The target was a phosphopantetheine-binding protein from Mycobacteriales, possibly a single domain of it.

Target sequence: MADRGGVPPPVFTPTRYRPPHTPTEHIIADTFAEVLGLDRVGLDDNFFTLGGDSLLATRATTRLQLALNTEIPIRTLFDTPTVTDLANHLH

Starting binder sequence: SIELVRRQIRRNNRKLDETDRPARRALRRGDEEEARRLGAILDILKRWREALEEILAELEANQ

Computed backbone of the complex, before any changes:
């Protein structure tokens, strides 16, 4: 009930939450959140800063490759580690 | 950033060490299912080590 505008961001995330907008962004954000065990992941949140590691990244890219029917090499996730950057890369 | 990559390399190396010992133990006692499971994890970690070291080398060359 306290999820109104003006709520300060969580202590661990210096960036403001920007919700996903496109279907691809929703799929990526939901996948990152699920893999990281978080309630949500915003467009500008960095997967590795949020606690991601190589095993979690592999789980995320495996799910994304199936959901988006595309290849996501290890290099791509590390070079584009936010939802918006990865979505842009895939298009 | 370079520091993020270095942190991920250190984390990955720690996971390699933590996985390698039980994998060798599983092989010694003939636990094929556990050895296969841990071997798959080691393969992922080794691929990540290679990728992370390449990324670090590129970042350091561009400093």
């Amino acid at each position: 009930m306290a999820d109104r505008g003006g709520v300060p961001p969580p202590v661990f995330t210096p960036t403001r939450y920007r919700p996903p907008h496109t279907p691809t962004e929703h799929i990526i954000a939901d996948t990152f959140a699920e893999v990281l065990g978080l309630d949500r992941v915003g467009l500008d949140d960095n997967f590795f800063t949020l606690g991601g590691d190589s095993l979690l990244a592999t789980r995320a890219t495996t799910r994304l490759q199936l959901a988006l029917n595309t290849e996501i090499p290890i290099r791509t996730l590390f070079d584009t580690p936010t939802v918006t950057d990865l979505a842009n890369h895939l298009h | 950033s370079i520091e993020l990559v270095r942190r991920q390399i250190r984390r990955n190396n720690r996971k390699l060490d933590e996985t390698d010992r039980p994998a060798r133990r599983a092989l010694r006692r003939g636990d094929e299912e556990e050895a296969r499971r841990l071997g798959a994890i080691l393969d992922i970690l080794k691929r990540w080590r290679e990728a992370l070291e390449e990324i670090l080398a590129e970042l350091e060359a561009n400093q």

All structures and effects on binding below are computed estimates, not measurements.

The first candidate combined L45I and L52Q in binder helix 2, and its predicted affinity was far lower than that of the starting design. L45 had rested on target L55, and L52 on target F78, but the variant could not be placed reliably. A polar glutamine may suit the F78 ring poorly, although neither edit was tested alone. Both were discarded.

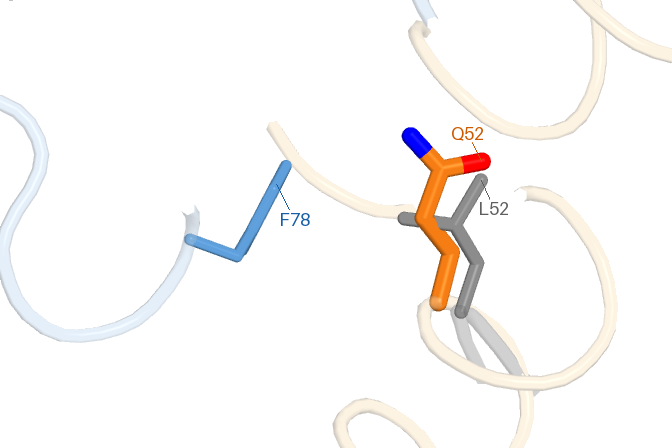
L52Q near target F78, overlaid on the earlier pose, with the old side chain gray, the new one orange and the target residue blue. The close-ups each come from a single predicted structure, whose polar contacts are dashed; the text follows the consensus of the predictions, so the two can differ.

K15A in helix 1 gave a predicted poorer binder than the starting design and was dropped. K15 had touched target L55 and formed a salt bridge with target D53. The variant's binding position was uncertain, but alanine has neither the reach nor the charge for that bridge.

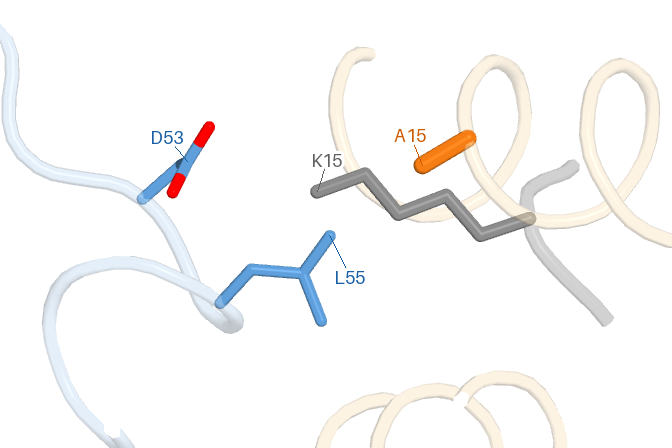
K15A beside target D53 and L55.

The computed binding call for K15Q was a gain. Glutamine replaced the salt bridge and the contact with target L55 with a hydrogen bond to target D53, suggesting that the position needed a polar partner for D53 more than a charge. This candidate became the best design so far.

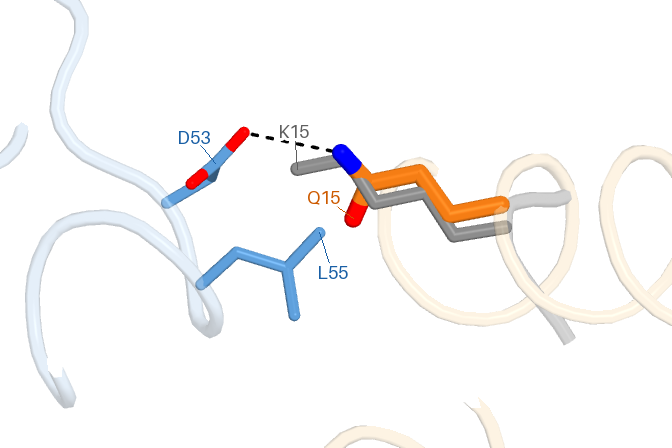
K15Q beside target D53 and L55.

For the candidate with R7Y and A51I, predicted affinity was higher than for the best design so far. In helix 1, R7 had made no stable contact, whereas Y7 lay against target loop residues V7, P8 and P9. In helix 2, A51 had only grazed target I74, whereas I51 packed against I74 and R75. Either added patch of nonpolar contact could have helped, and both edits were kept.

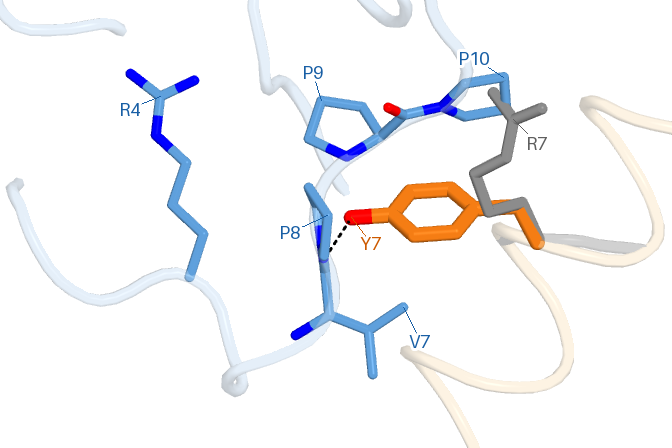
R7Y near target V7, P8 and P9, with the old binder overlaid on the new pose.

Y7E with I51V was predicted to make a much poorer binder. Glutamate lost the tyrosine's contacts with the nonpolar target loop, and the shorter valine reached target R75 but not I74. The salt bridge from binder R11 to target D53 also disappeared. Reduced packing at either site plausibly contributed, so Y7 and I51 stayed.

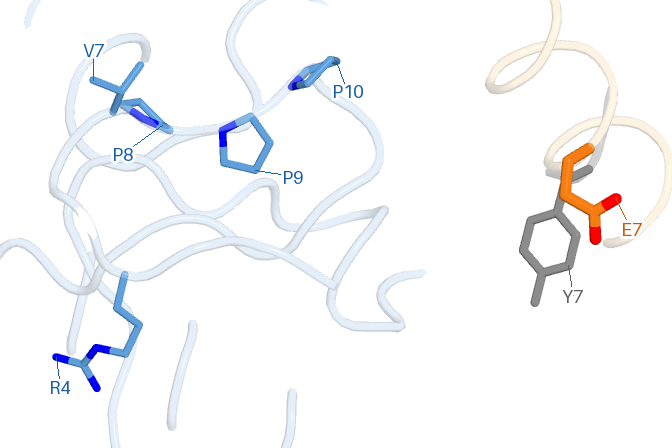
Y7E near target V7, P8 and P9.

The modelled call for R14H with W48H was a large loss. In helix 1, H14 kept the arginine's hydrogen bond to the target G5 backbone and added contact with target V7. In helix 2, H48 retained target S54 and I74 but lost the tryptophan's packing on A57 and F78 and its hydrogen bond to T58. A polar ring may fit this largely hydrophobic site badly, though its effect was not isolated. Neither edit was kept.

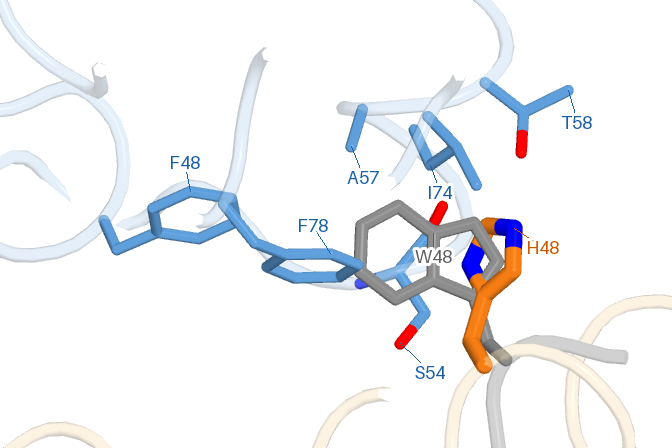
W48H among target S54, A57, T58, I74 and F78.

With E3Q and L4N, near the start of helix 1, expected affinity was lower. Q3 lost the contact E3 had made with target P10, and N4 gave up the leucine's packing on target F48, only brushing F78. A short amide is probably a poor partner for these aromatic rings, but either edit could have mattered. Both were dropped.

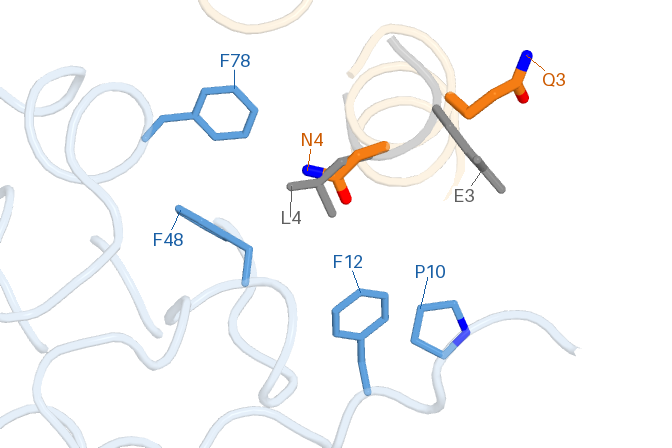
L4N and E3Q near target P10, F48 and F78.

R14L with E58W gave a predicted poorer binder than the best design so far and was set aside. R14 had hydrogen-bonded to the target G5 backbone, and E58, late in helix 2, had formed a salt bridge with target R75. Neither replacement found a lasting contact, so polar interactions were apparently lost without compensating packing.

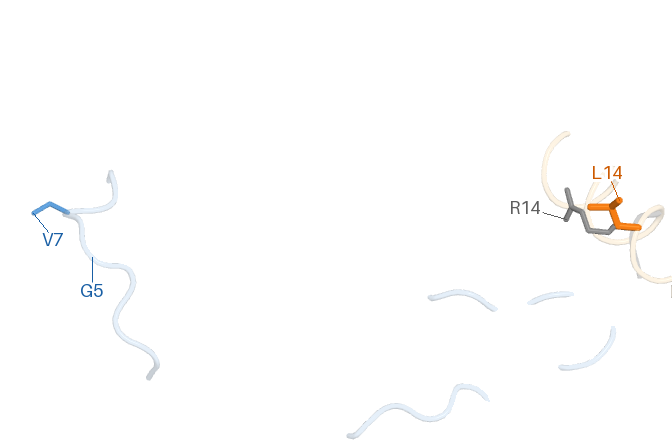
R14L near target G5 and V7.

The computed call for R11K in helix 1 was essentially no change. Lysine lost the arginine's contact with target R4 but preserved the salt bridge to target D53, suggesting that either positive side chain could serve. The best design so far retained R11.

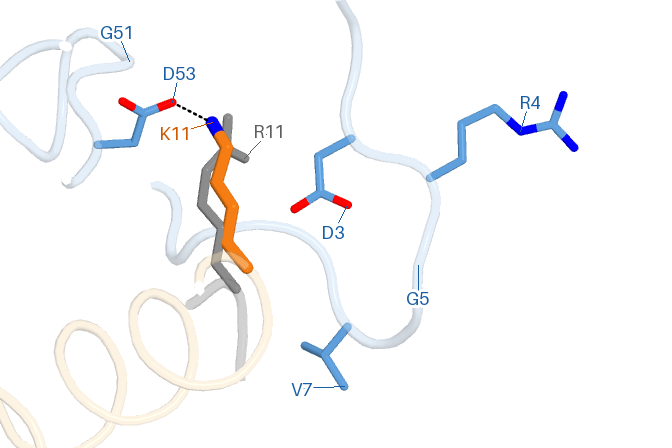
R11K near target R4 and D53.

For the candidate with W48V and E50G in helix 2, predicted affinity was higher. Valine still packed on target S54 and F78, but lost the tryptophan's hydrogen bonds and its contacts with target A57 and I74. Binder position 50 had no stable contact before or after. Elsewhere, binder Q8 gained contact with target F48, while other packing on I74 and F78 was lost. The contacts did not explain the improvement, and both edits were carried forward.

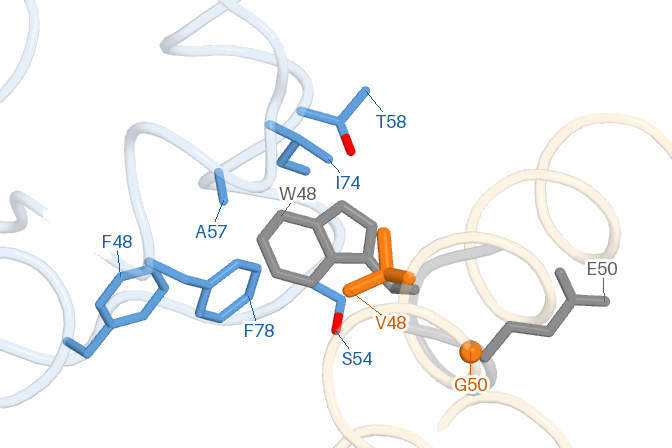
W48V and E50G with target F48, S54, I74 and F78.

I55Y in helix 2 was predicted to make a much poorer binder and was rejected. Tyrosine kept the isoleucine's contacts with target R75 and F78 and added packing and a hydrogen bond to target D79. These contacts did not account for the loss, and showed that a richer interface need not be a better one.

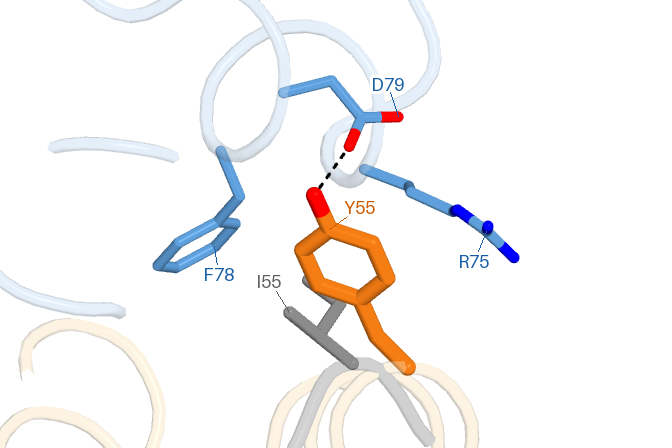
I55Y beside target R75, F78 and D79.

The modelled call for L4M with R11K was a gain, and both edits were kept. M4 packed on target F48 as leucine had, and K11 maintained the salt bridge to target D53. Because R11K alone had been neutral, a better fit of the flexible methionine was the likelier cause, although that test had preceded the edits at binder positions 48 and 50.

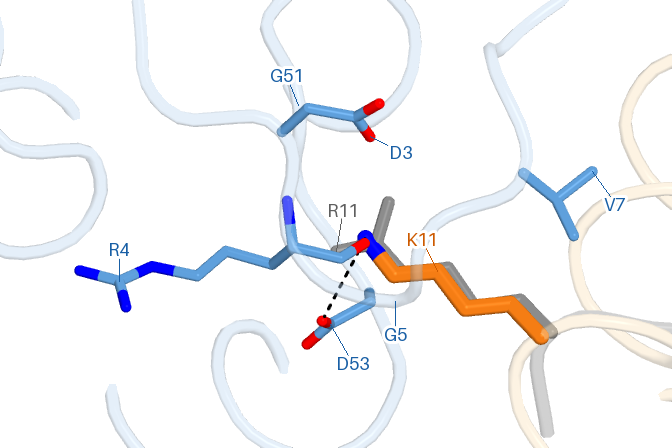
R11K near target G51 and D53.

With Q8H in helix 1, expected affinity was far lower than for the best design so far. Q8 had hydrogen-bonded to the backbone of target G52, and the variant had no dependable binding position. The more rigid histidine may have been unable to reproduce that bond's geometry. Q8 was retained.

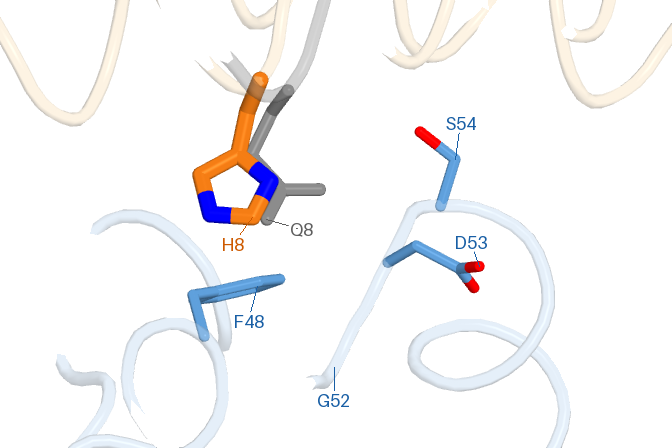
Q8H near target F48, G52, D53 and S54.

K11N with L52Y gave a predicted much poorer binder and was discarded. K11 had paired with target D53, and L52 had packed on target F78, but the new contacts could not be assigned with confidence. Loss of the charge, crowding by the bulkier tyrosine, or both could have been responsible.

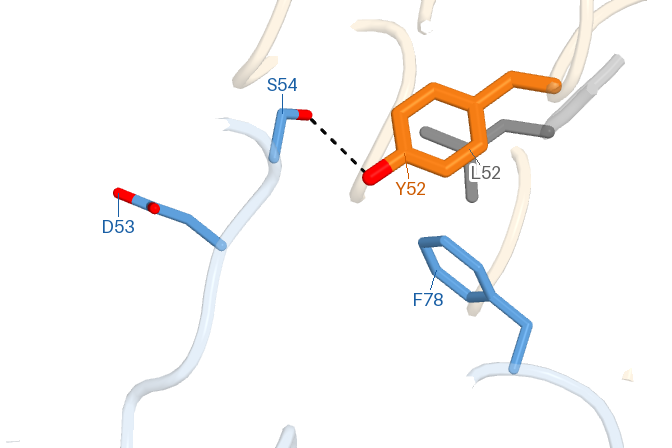
L52Y near target D53, S54 and F78.

The computed call for Q15L was a loss, so Q15 stayed. Leucine still touched target D53 but could not hydrogen-bond to it. Together with the alanine result, this supported a preference for a polar side chain beside that carboxylate.

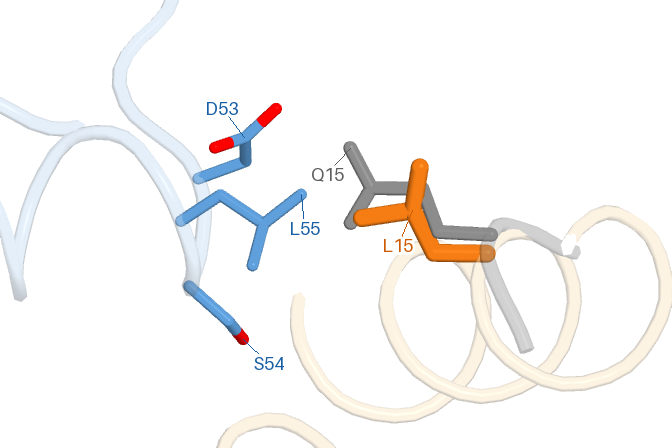
Q15L beside target D53, S54 and L55.

For the candidate with M4F and K11H, predicted affinity was far lower. F4 still packed on target F48, while H11 made a hydrogen bond to target D53 in place of the salt bridge. Histidine is mostly uncharged at neutral pH, which may explain the loss, though a poor fit of the rigid phenylalanine could not be excluded. Neither edit was kept.

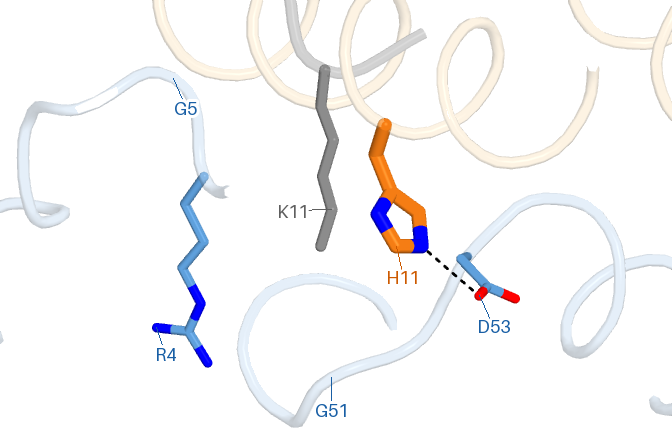
K11H near target R4, G5, G51 and D53.

The best design overall came from the twelfth candidate and carried L4M, R7Y, R11K, K15Q, W48V, E50G and A51I. It was predicted to bind far better than the starting design, with a confidently modelled interface.

Final binder sequence: SIEMVRYQIRKNNRQLDETDRPARRALRRGDEEEARRLGAILDILKRVRGILEEILAELEANQ

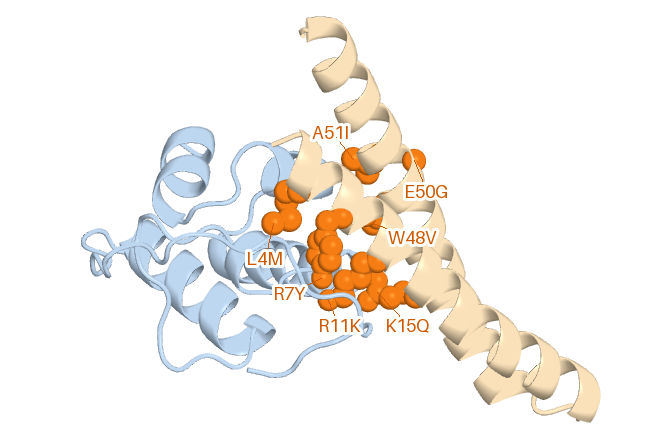
The final complex, with the target pale blue, the binder pale orange and side chains that differ from the start as orange spheres.

Overall, the predictions favored a binder whose helix 1 met target G52, D53 and S54 with polar side chains. Q8 bonded to the G52 backbone, N12 to S54 and Q15 to D53, while lysine or arginine at position 11 supplied a salt bridge to D53. Binder position 4 did best with an aliphatic chain, probably methionine, against target F48. Y7 arrived in a favorable pair of edits, though its loop contacts were not evident in the final interface.

On helix 2, the predictions favored medium-sized hydrophobic side chains, with V48, L52 and I55 on target F78 and I51 along target R75, which also paired with binder E58. Binder I41 and L45 covered target L55, and I44 covered target T58, although none of these three was varied alone.

The predictions disfavored histidine at binder position 8, alanine or leucine at 15, and tyrosine at 55. With less certainty, because the edits came in pairs, they also argued against losing the charge at 11 or 58, placing polar residues at 4, 48 or 52, and putting aromatic rings at 4 or 52.